# Designing a nanobody against CadC

This site on CadC, a transcriptional regulator of cadmium resistance, poses a mixed chemical problem. A binder must cover a phenylalanine and a proline while satisfying the polar and charged side chains around them. The complexes we will discuss are computer models, and every binding outcome is predicted from them rather than measured.

Here is the target: MKSKEAVQALSALAQESRLEVFRLLVRCGEEGLAAGQIAEQLDVPPATMSFHLKELTRAGLIEQRREGRSLIYTLDFKGMRSLLAYLTEDCCQGHPELCPPDYSKSDCRGSARSRGRKQKRM

And here is the starting nanobody: QWQLVESGGGLVQAGGSLRLSCTASGFTSRIYLMGWYRQTAGNEREWVAFINIDGDADYADSVKGRFTISRDNAKNTVYLQMNSLKPEDTAVYYCATVTESDYDELSWGQGTPVTVSS

Numbering runs sequentially along each chain, without an antibody scheme, and residues are the binder's unless I assign them to the target. At the start, Leu33, Phe50, Asn52 and Asp58 surround target Phe51, while CDR3 reaches target Gln15, Ser17 and His52. Each design is built from, and compared with, the best so far, which I call the parent.

1. We begin with Phe50 to Leu, Asp54 to Tyr and Val98 to Thr. The predicted outcome is a decline in binding. In the parent, Phe50 rests against target Ala47 and Phe51, Asp54 sits near the like charge of target Glu55, and Val98 grazes target Thr48. The variant has no reliable pose, so the cause stays open.

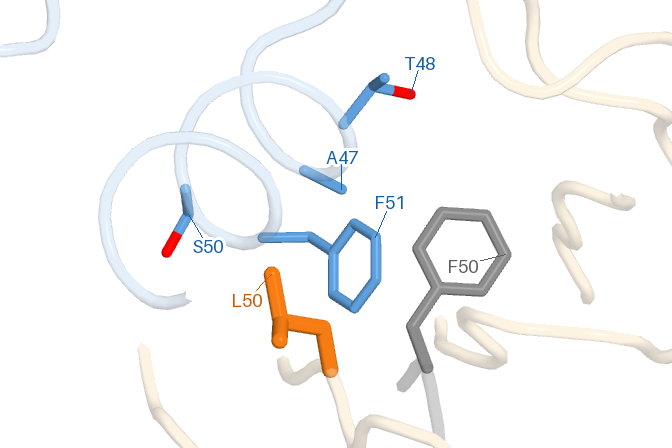
Phe50 to Leu, with the old side chain gray, the new one orange, and target Ala47, Thr48, Ser50 and Phe51 blue. Here and below, any dashes link polar atoms that lie close in one sampled model; some don't hold up in repeat predictions, and the text doesn't count them.

2. With Tyr32 to Arg, Leu33 to Met and Asp104 to Asn, predicted affinity is lower than the parent's. Tyr32 and Asp104 normally hydrogen-bond to target Glu55 and Ser17 respectively, and Leu33 touches target Thr48 and Phe51. Disturbing these contacts may be costly, though the new arrangement is uncertain.

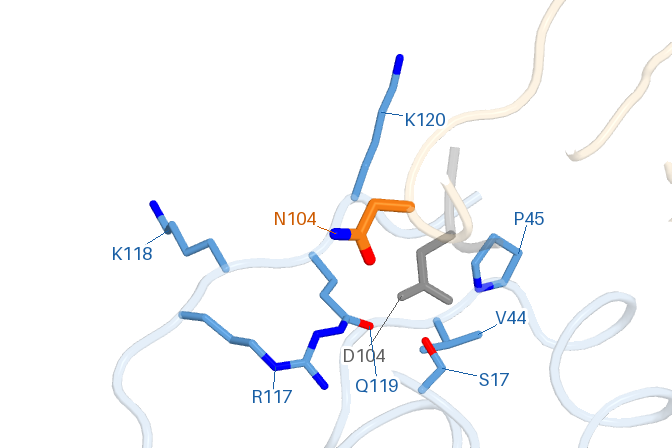
Asp104 to Asn, overlaid on the parent's pose near target Ser17 and Val44.

3. Under Asn52 to Leu, Asp56 to His and Asp104 to Leu, modelled binding is worse. No dependable pose emerges, but histidine is a poor stand-in for Asp56 in its salt bridge with target Arg58, and leucine's side chain cannot hydrogen-bond to target Ser17.

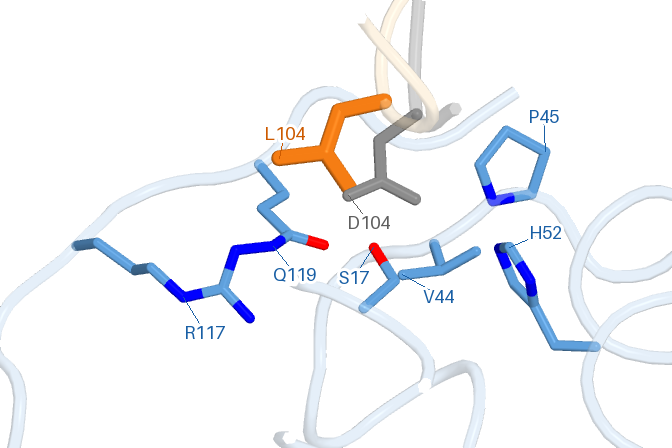
Asp104 to Leu, overlaid on the parent's pose near target Ser17 and Val44.

4. Once we change Ser101 to Glu, Tyr103 to Asp and Leu106 to Phe, the predicted interaction is greatly strengthened. Where Tyr103 leans on target Gln15 and His52, Asp103 hydrogen-bonds to both and to target Ser17, suggesting that a compact acceptor suits this polar cluster. Position 106 trades target Met122 for Pro45, a natural partner for an aromatic ring, while position 101 makes no lasting contact either way. Elsewhere, Tyr32 settles against target Phe51 and His52, Asn52 bonds to target Glu55, and Asp58 loses its bond to target Ser50. All three substitutions carry forward as the new parent.

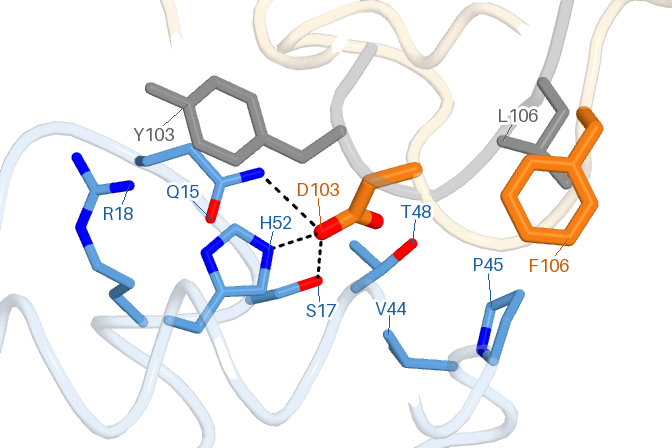
Tyr103 to Asp and Leu106 to Phe, with target Gln15, Ser17, Pro45 and His52.

5. Combining Tyr32 to Val, Asp104 to Gly and Glu105 to Tyr is predicted to be highly unfavorable. The variant cannot be placed with confidence. Valine lacks the ring that covers target Phe51 and His52 and the hydroxyl available to target Glu55, and glycine may loosen CDR3.

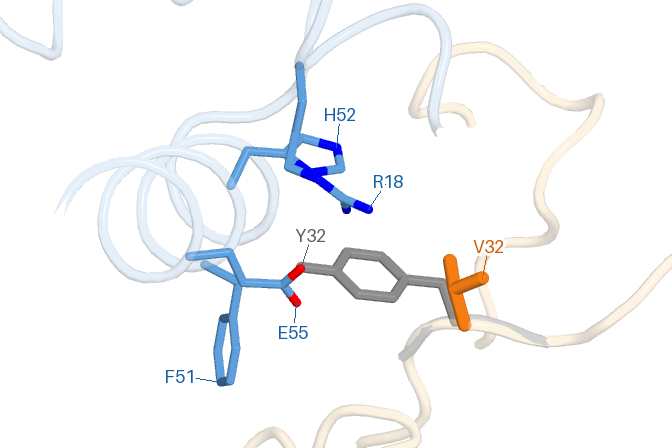
Tyr32 to Val, overlaid on the parent's pose near target Phe51, His52 and Glu55.

6. Next come Leu33 to Asn, Phe50 to Trp and Glu105 to Tyr. The computed outcome is a steep decline in binding, with no trustworthy pose. Asparagine makes the contact with target Thr48 and Phe51 more polar, and tryptophan may crowd target Ala47. The parent's Glu105 only brushes target Pro45.

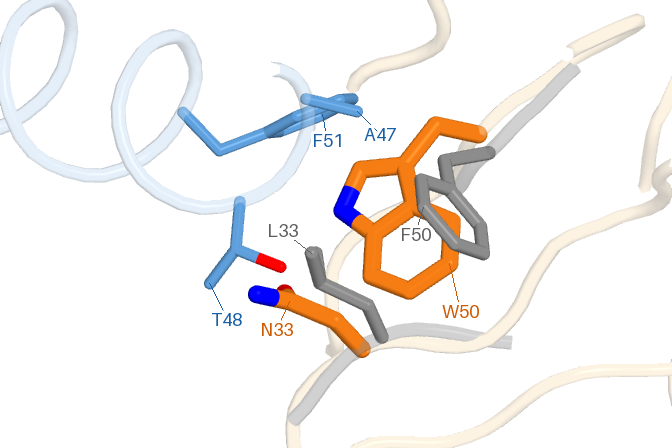
Phe50 to Trp and Leu33 to Asn, overlaid near target Ala47, Thr48 and Phe51.

7. For Tyr32 to Arg, Leu33 to Trp and Asp58 to Ile, expected affinity is far below the parent's. All three original residues touch target Phe51, and Asp58 also pairs with target Lys54. The new geometry is unresolved, but added bulk and a lost salt bridge are plausible costs.

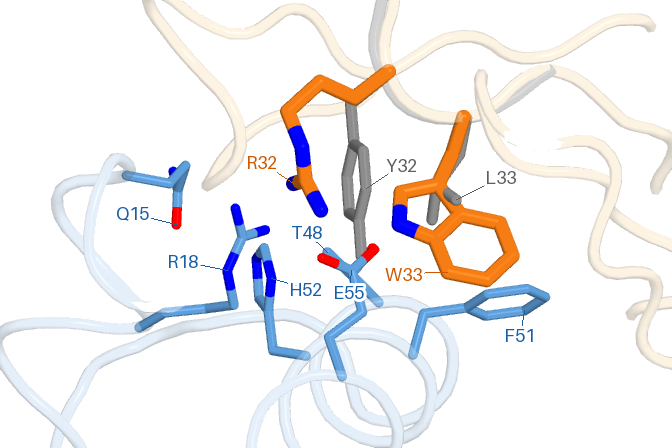
Tyr32 to Arg and Leu33 to Trp, overlaid near target Thr48, Phe51 and Glu55.

8. Under Leu33 to Asn, Asn52 to Thr and Asp56 to Val, predicted binding is much worse. Two residues lining target Phe51 change, and valine cannot keep the salt bridge to target Arg58. Either could matter, and there is no firm pose to consult.

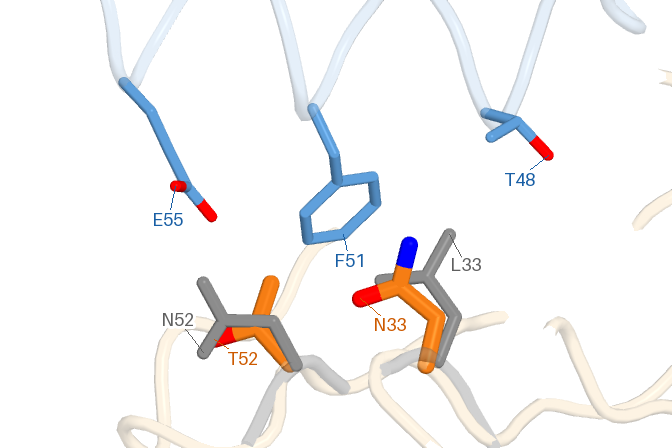
Leu33 to Asn and Asn52 to Thr, overlaid near target Thr48, Phe51 and Glu55.

9. Once we change Asp56 to Pro, Asp58 to Pro and Glu105 to Arg, the modelled interaction is severely undermined. The pose is uncertain, but the acidic partners of target Arg58 and Lys54 are gone, and the prolines may distort CDR2.

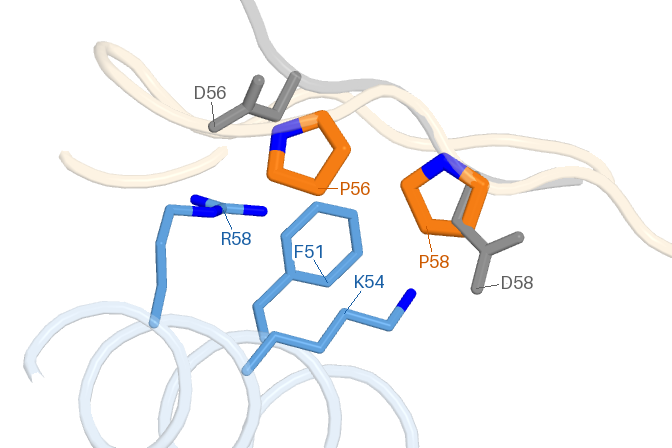
Asp56 to Pro and Asp58 to Pro, overlaid near target Phe51, Lys54 and Arg58.

10. Together, Tyr32 to Phe, Phe50 to His and Asp104 to Glu are strongly unfavorable for predicted binding. Phe32 keeps the ring contacts but loses the hydrogen bond to target Glu55. His50 retains only target Phe51, and Glu104 skims target Asp43 and Pro45. The binder shifts, parting Leu33 from target Thr48 and Trp47 from target Ala47. The hydroxyl may matter, but so may the polarity at position 50.

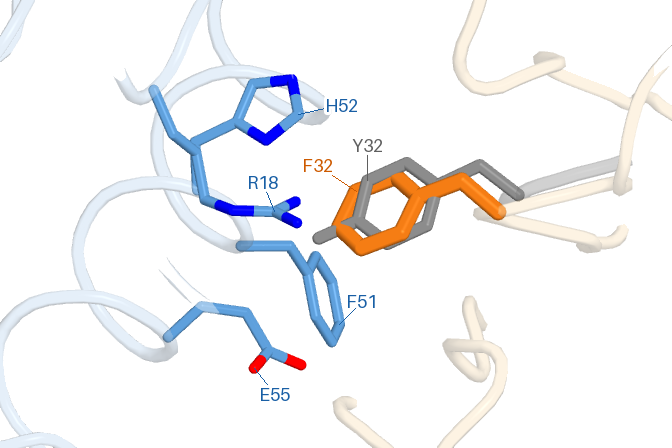
Tyr32 to Phe, with target Arg18, Phe51, His52 and Glu55.

11. Now we change Arg30 to Ser, Asn52 to Ser and Asp103 to Tyr. The prediction is a large decline in binding. Tyr103 lies against target Gln15 and His52 and bonds to target Arg18, but aspartate's hydrogen-bond network disappears, and Tyr32 leaves target Phe51 and His52. Ser52 drops the bond to target Glu55, and Asp58 its salt bridge. Position 30 has no stable contact, so the other two substitutions seem likelier causes.

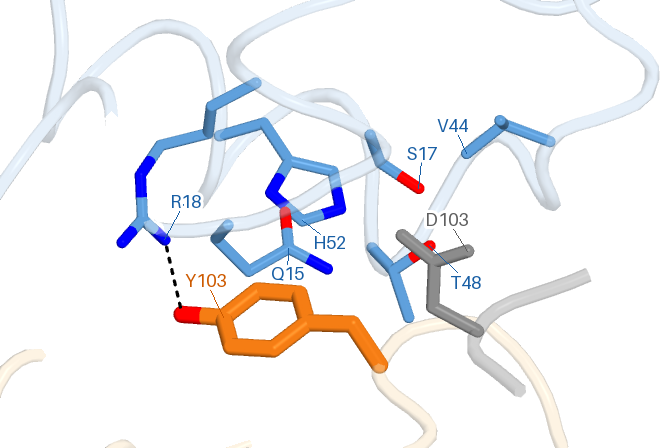
Asp103 to Tyr, with target Gln15, Ser17, Arg18 and His52.

12. With Asn52 to Thr, Asp104 to Gly and Phe106 to Trp, computed affinity is far lower than the parent's. Tryptophan may fit target Pro45 poorly, and glycine may add flexibility even as it removes a like charge near target Asp43. Without a credible pose, these remain guesses.

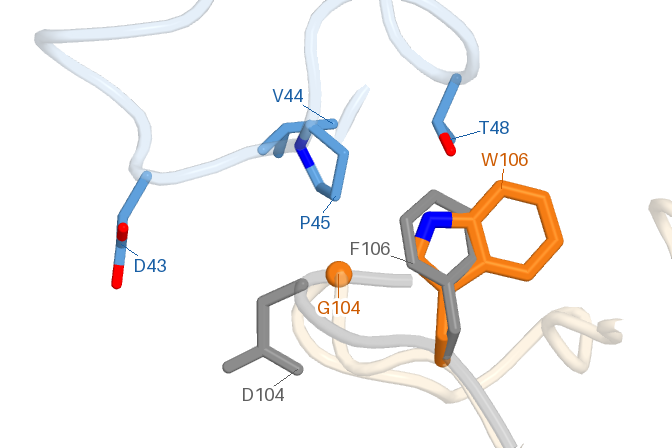
Phe106 to Trp and Asp104 to Gly, overlaid near target Asp43 and Pro45.

13. Under Phe50 to Leu, Asn52 to Ser and Ile53 to Ser, predicted binding is better. The smaller Leu50 and Ser52 still meet target Phe51, though they give up target Ala47 and Glu55, and position 53 has no steady contact before or after. Asp56 now pairs with target Lys54 as well as Arg58, and Asp104 eases away from target Asp43, so better charge matching may explain the gain. Leu50 and Ser52 each appeared in an earlier losing design, which cautions us against judging one substitution by its group. This becomes the parent.

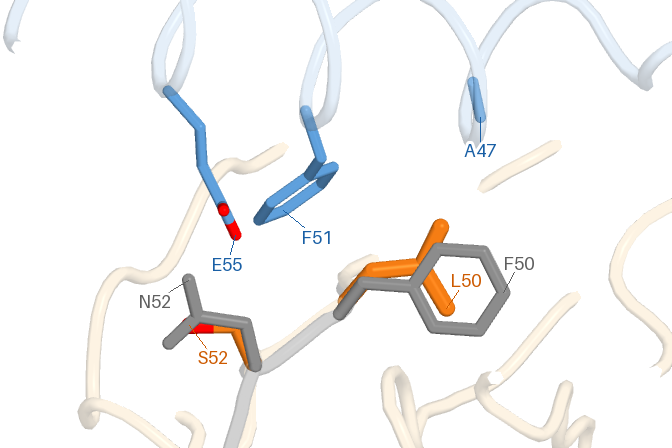
Phe50 to Leu and Asn52 to Ser, with target Ala47, Phe51 and Glu55.

14. Once we change Asp56 to Phe, Val98 to Thr and Asp103 to His, the predicted interaction is much weakened. Phe56 lies against target Phe51 and Lys54 but forms no salt bridges, and Thr98 loses a faint contact with target Thr48. His103 exchanges aspartate's network for packing and a bond to target Arg18. The binder shifts and Tyr32 loses its packing, so the new contacts apparently cannot compensate.

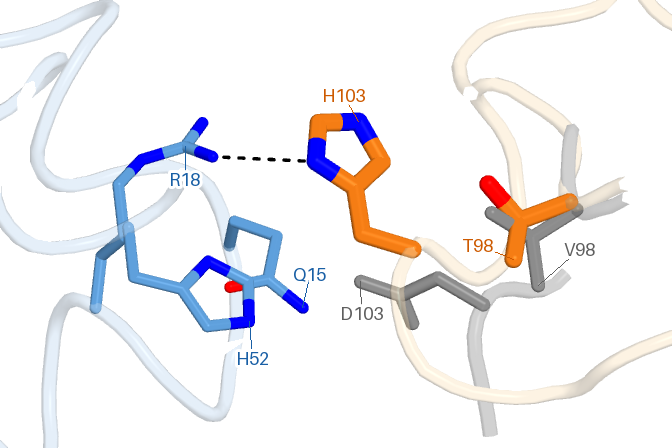
Asp103 to His and Val98 to Thr near target Gln15, Arg18 and His52, with the parent overlaid on the new pose.

15. Combining Tyr32 to Ala, Asp104 to Tyr and Phe106 to Gln is computed to be very unfavorable. No convincing pose results. Removing the rings that cover target Phe51, His52 and Pro45 probably costs more than a tyrosine at the peripheral position 104 can repay.

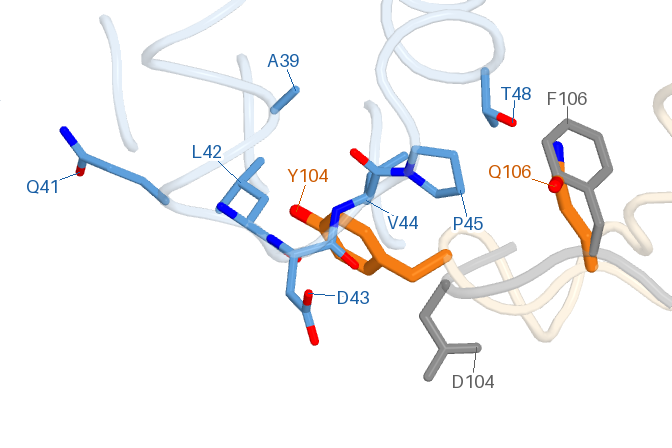
Asp104 to Tyr and Phe106 to Gln, overlaid near target Asp43, Val44 and Pro45.

16. Here we change Leu50 to Phe, Val98 to Ala and Asp103 to Tyr. The predicted outcome is a sharp decline in binding. In a shifted pose, Phe50 regains target Ala47 and Ala98 makes no steady contact, while Tyr103 merely rests on target His52. Tyr32 again leaves target Phe51 and His52, and Asp56 loses target Lys54. The missing aspartate is again a likely cause.

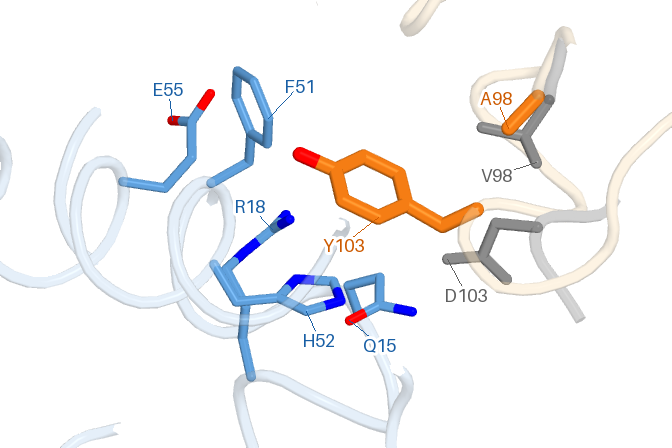
Asp103 to Tyr and Val98 to Ala near target Gln15 and His52, with the parent overlaid on the new pose.

The best overall is design 13, which has a confidently modelled interface and is predicted to bind far better than the start. It carries Leu50, Ser52 and Ser53, along with Glu101, Asp103 and Phe106 from design 4.

Here is its sequence: QWQLVESGGGLVQAGGSLRLSCTASGFTSRIYLMGWYRQTAGNEREWVALISSDGDADYADSVKGRFTISRDNAKNTVYLQMNSLKPEDTAVYYCATVTEEDDDEFSWGQGTPVTVSS

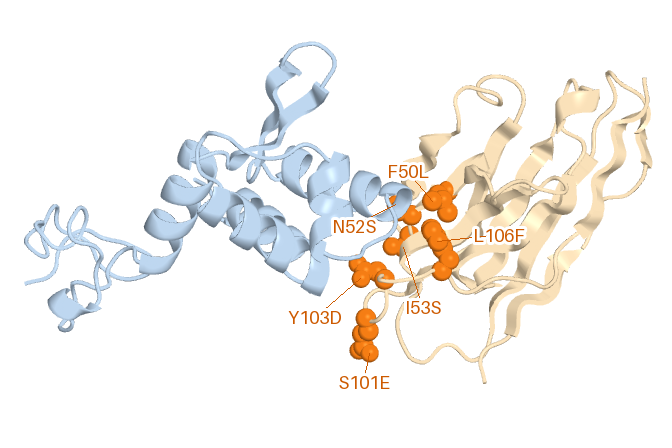
The final complex, with the target pale blue, the binder pale orange, and side chains that differ from the start as orange spheres.

So what does CadC want? The predictions favor a short acid at position 103, hydrogen-bonding to target Gln15, Ser17 and His52, and another at 56, facing target Lys54 and Arg58. Around target Phe51, they favor a tyrosine at 32 that also reaches target Glu55, leucines at 33 and 50, a small residue at 52 and aspartate at 58. Phenylalanine at 106 covers target Pro45. Since no substitution is tested alone, these preferences are inferences. With that caution, the predictions argue against rings at 103, against removing the CDR2 acids that face the target's basic residues, and against replacing Tyr32 or Leu33.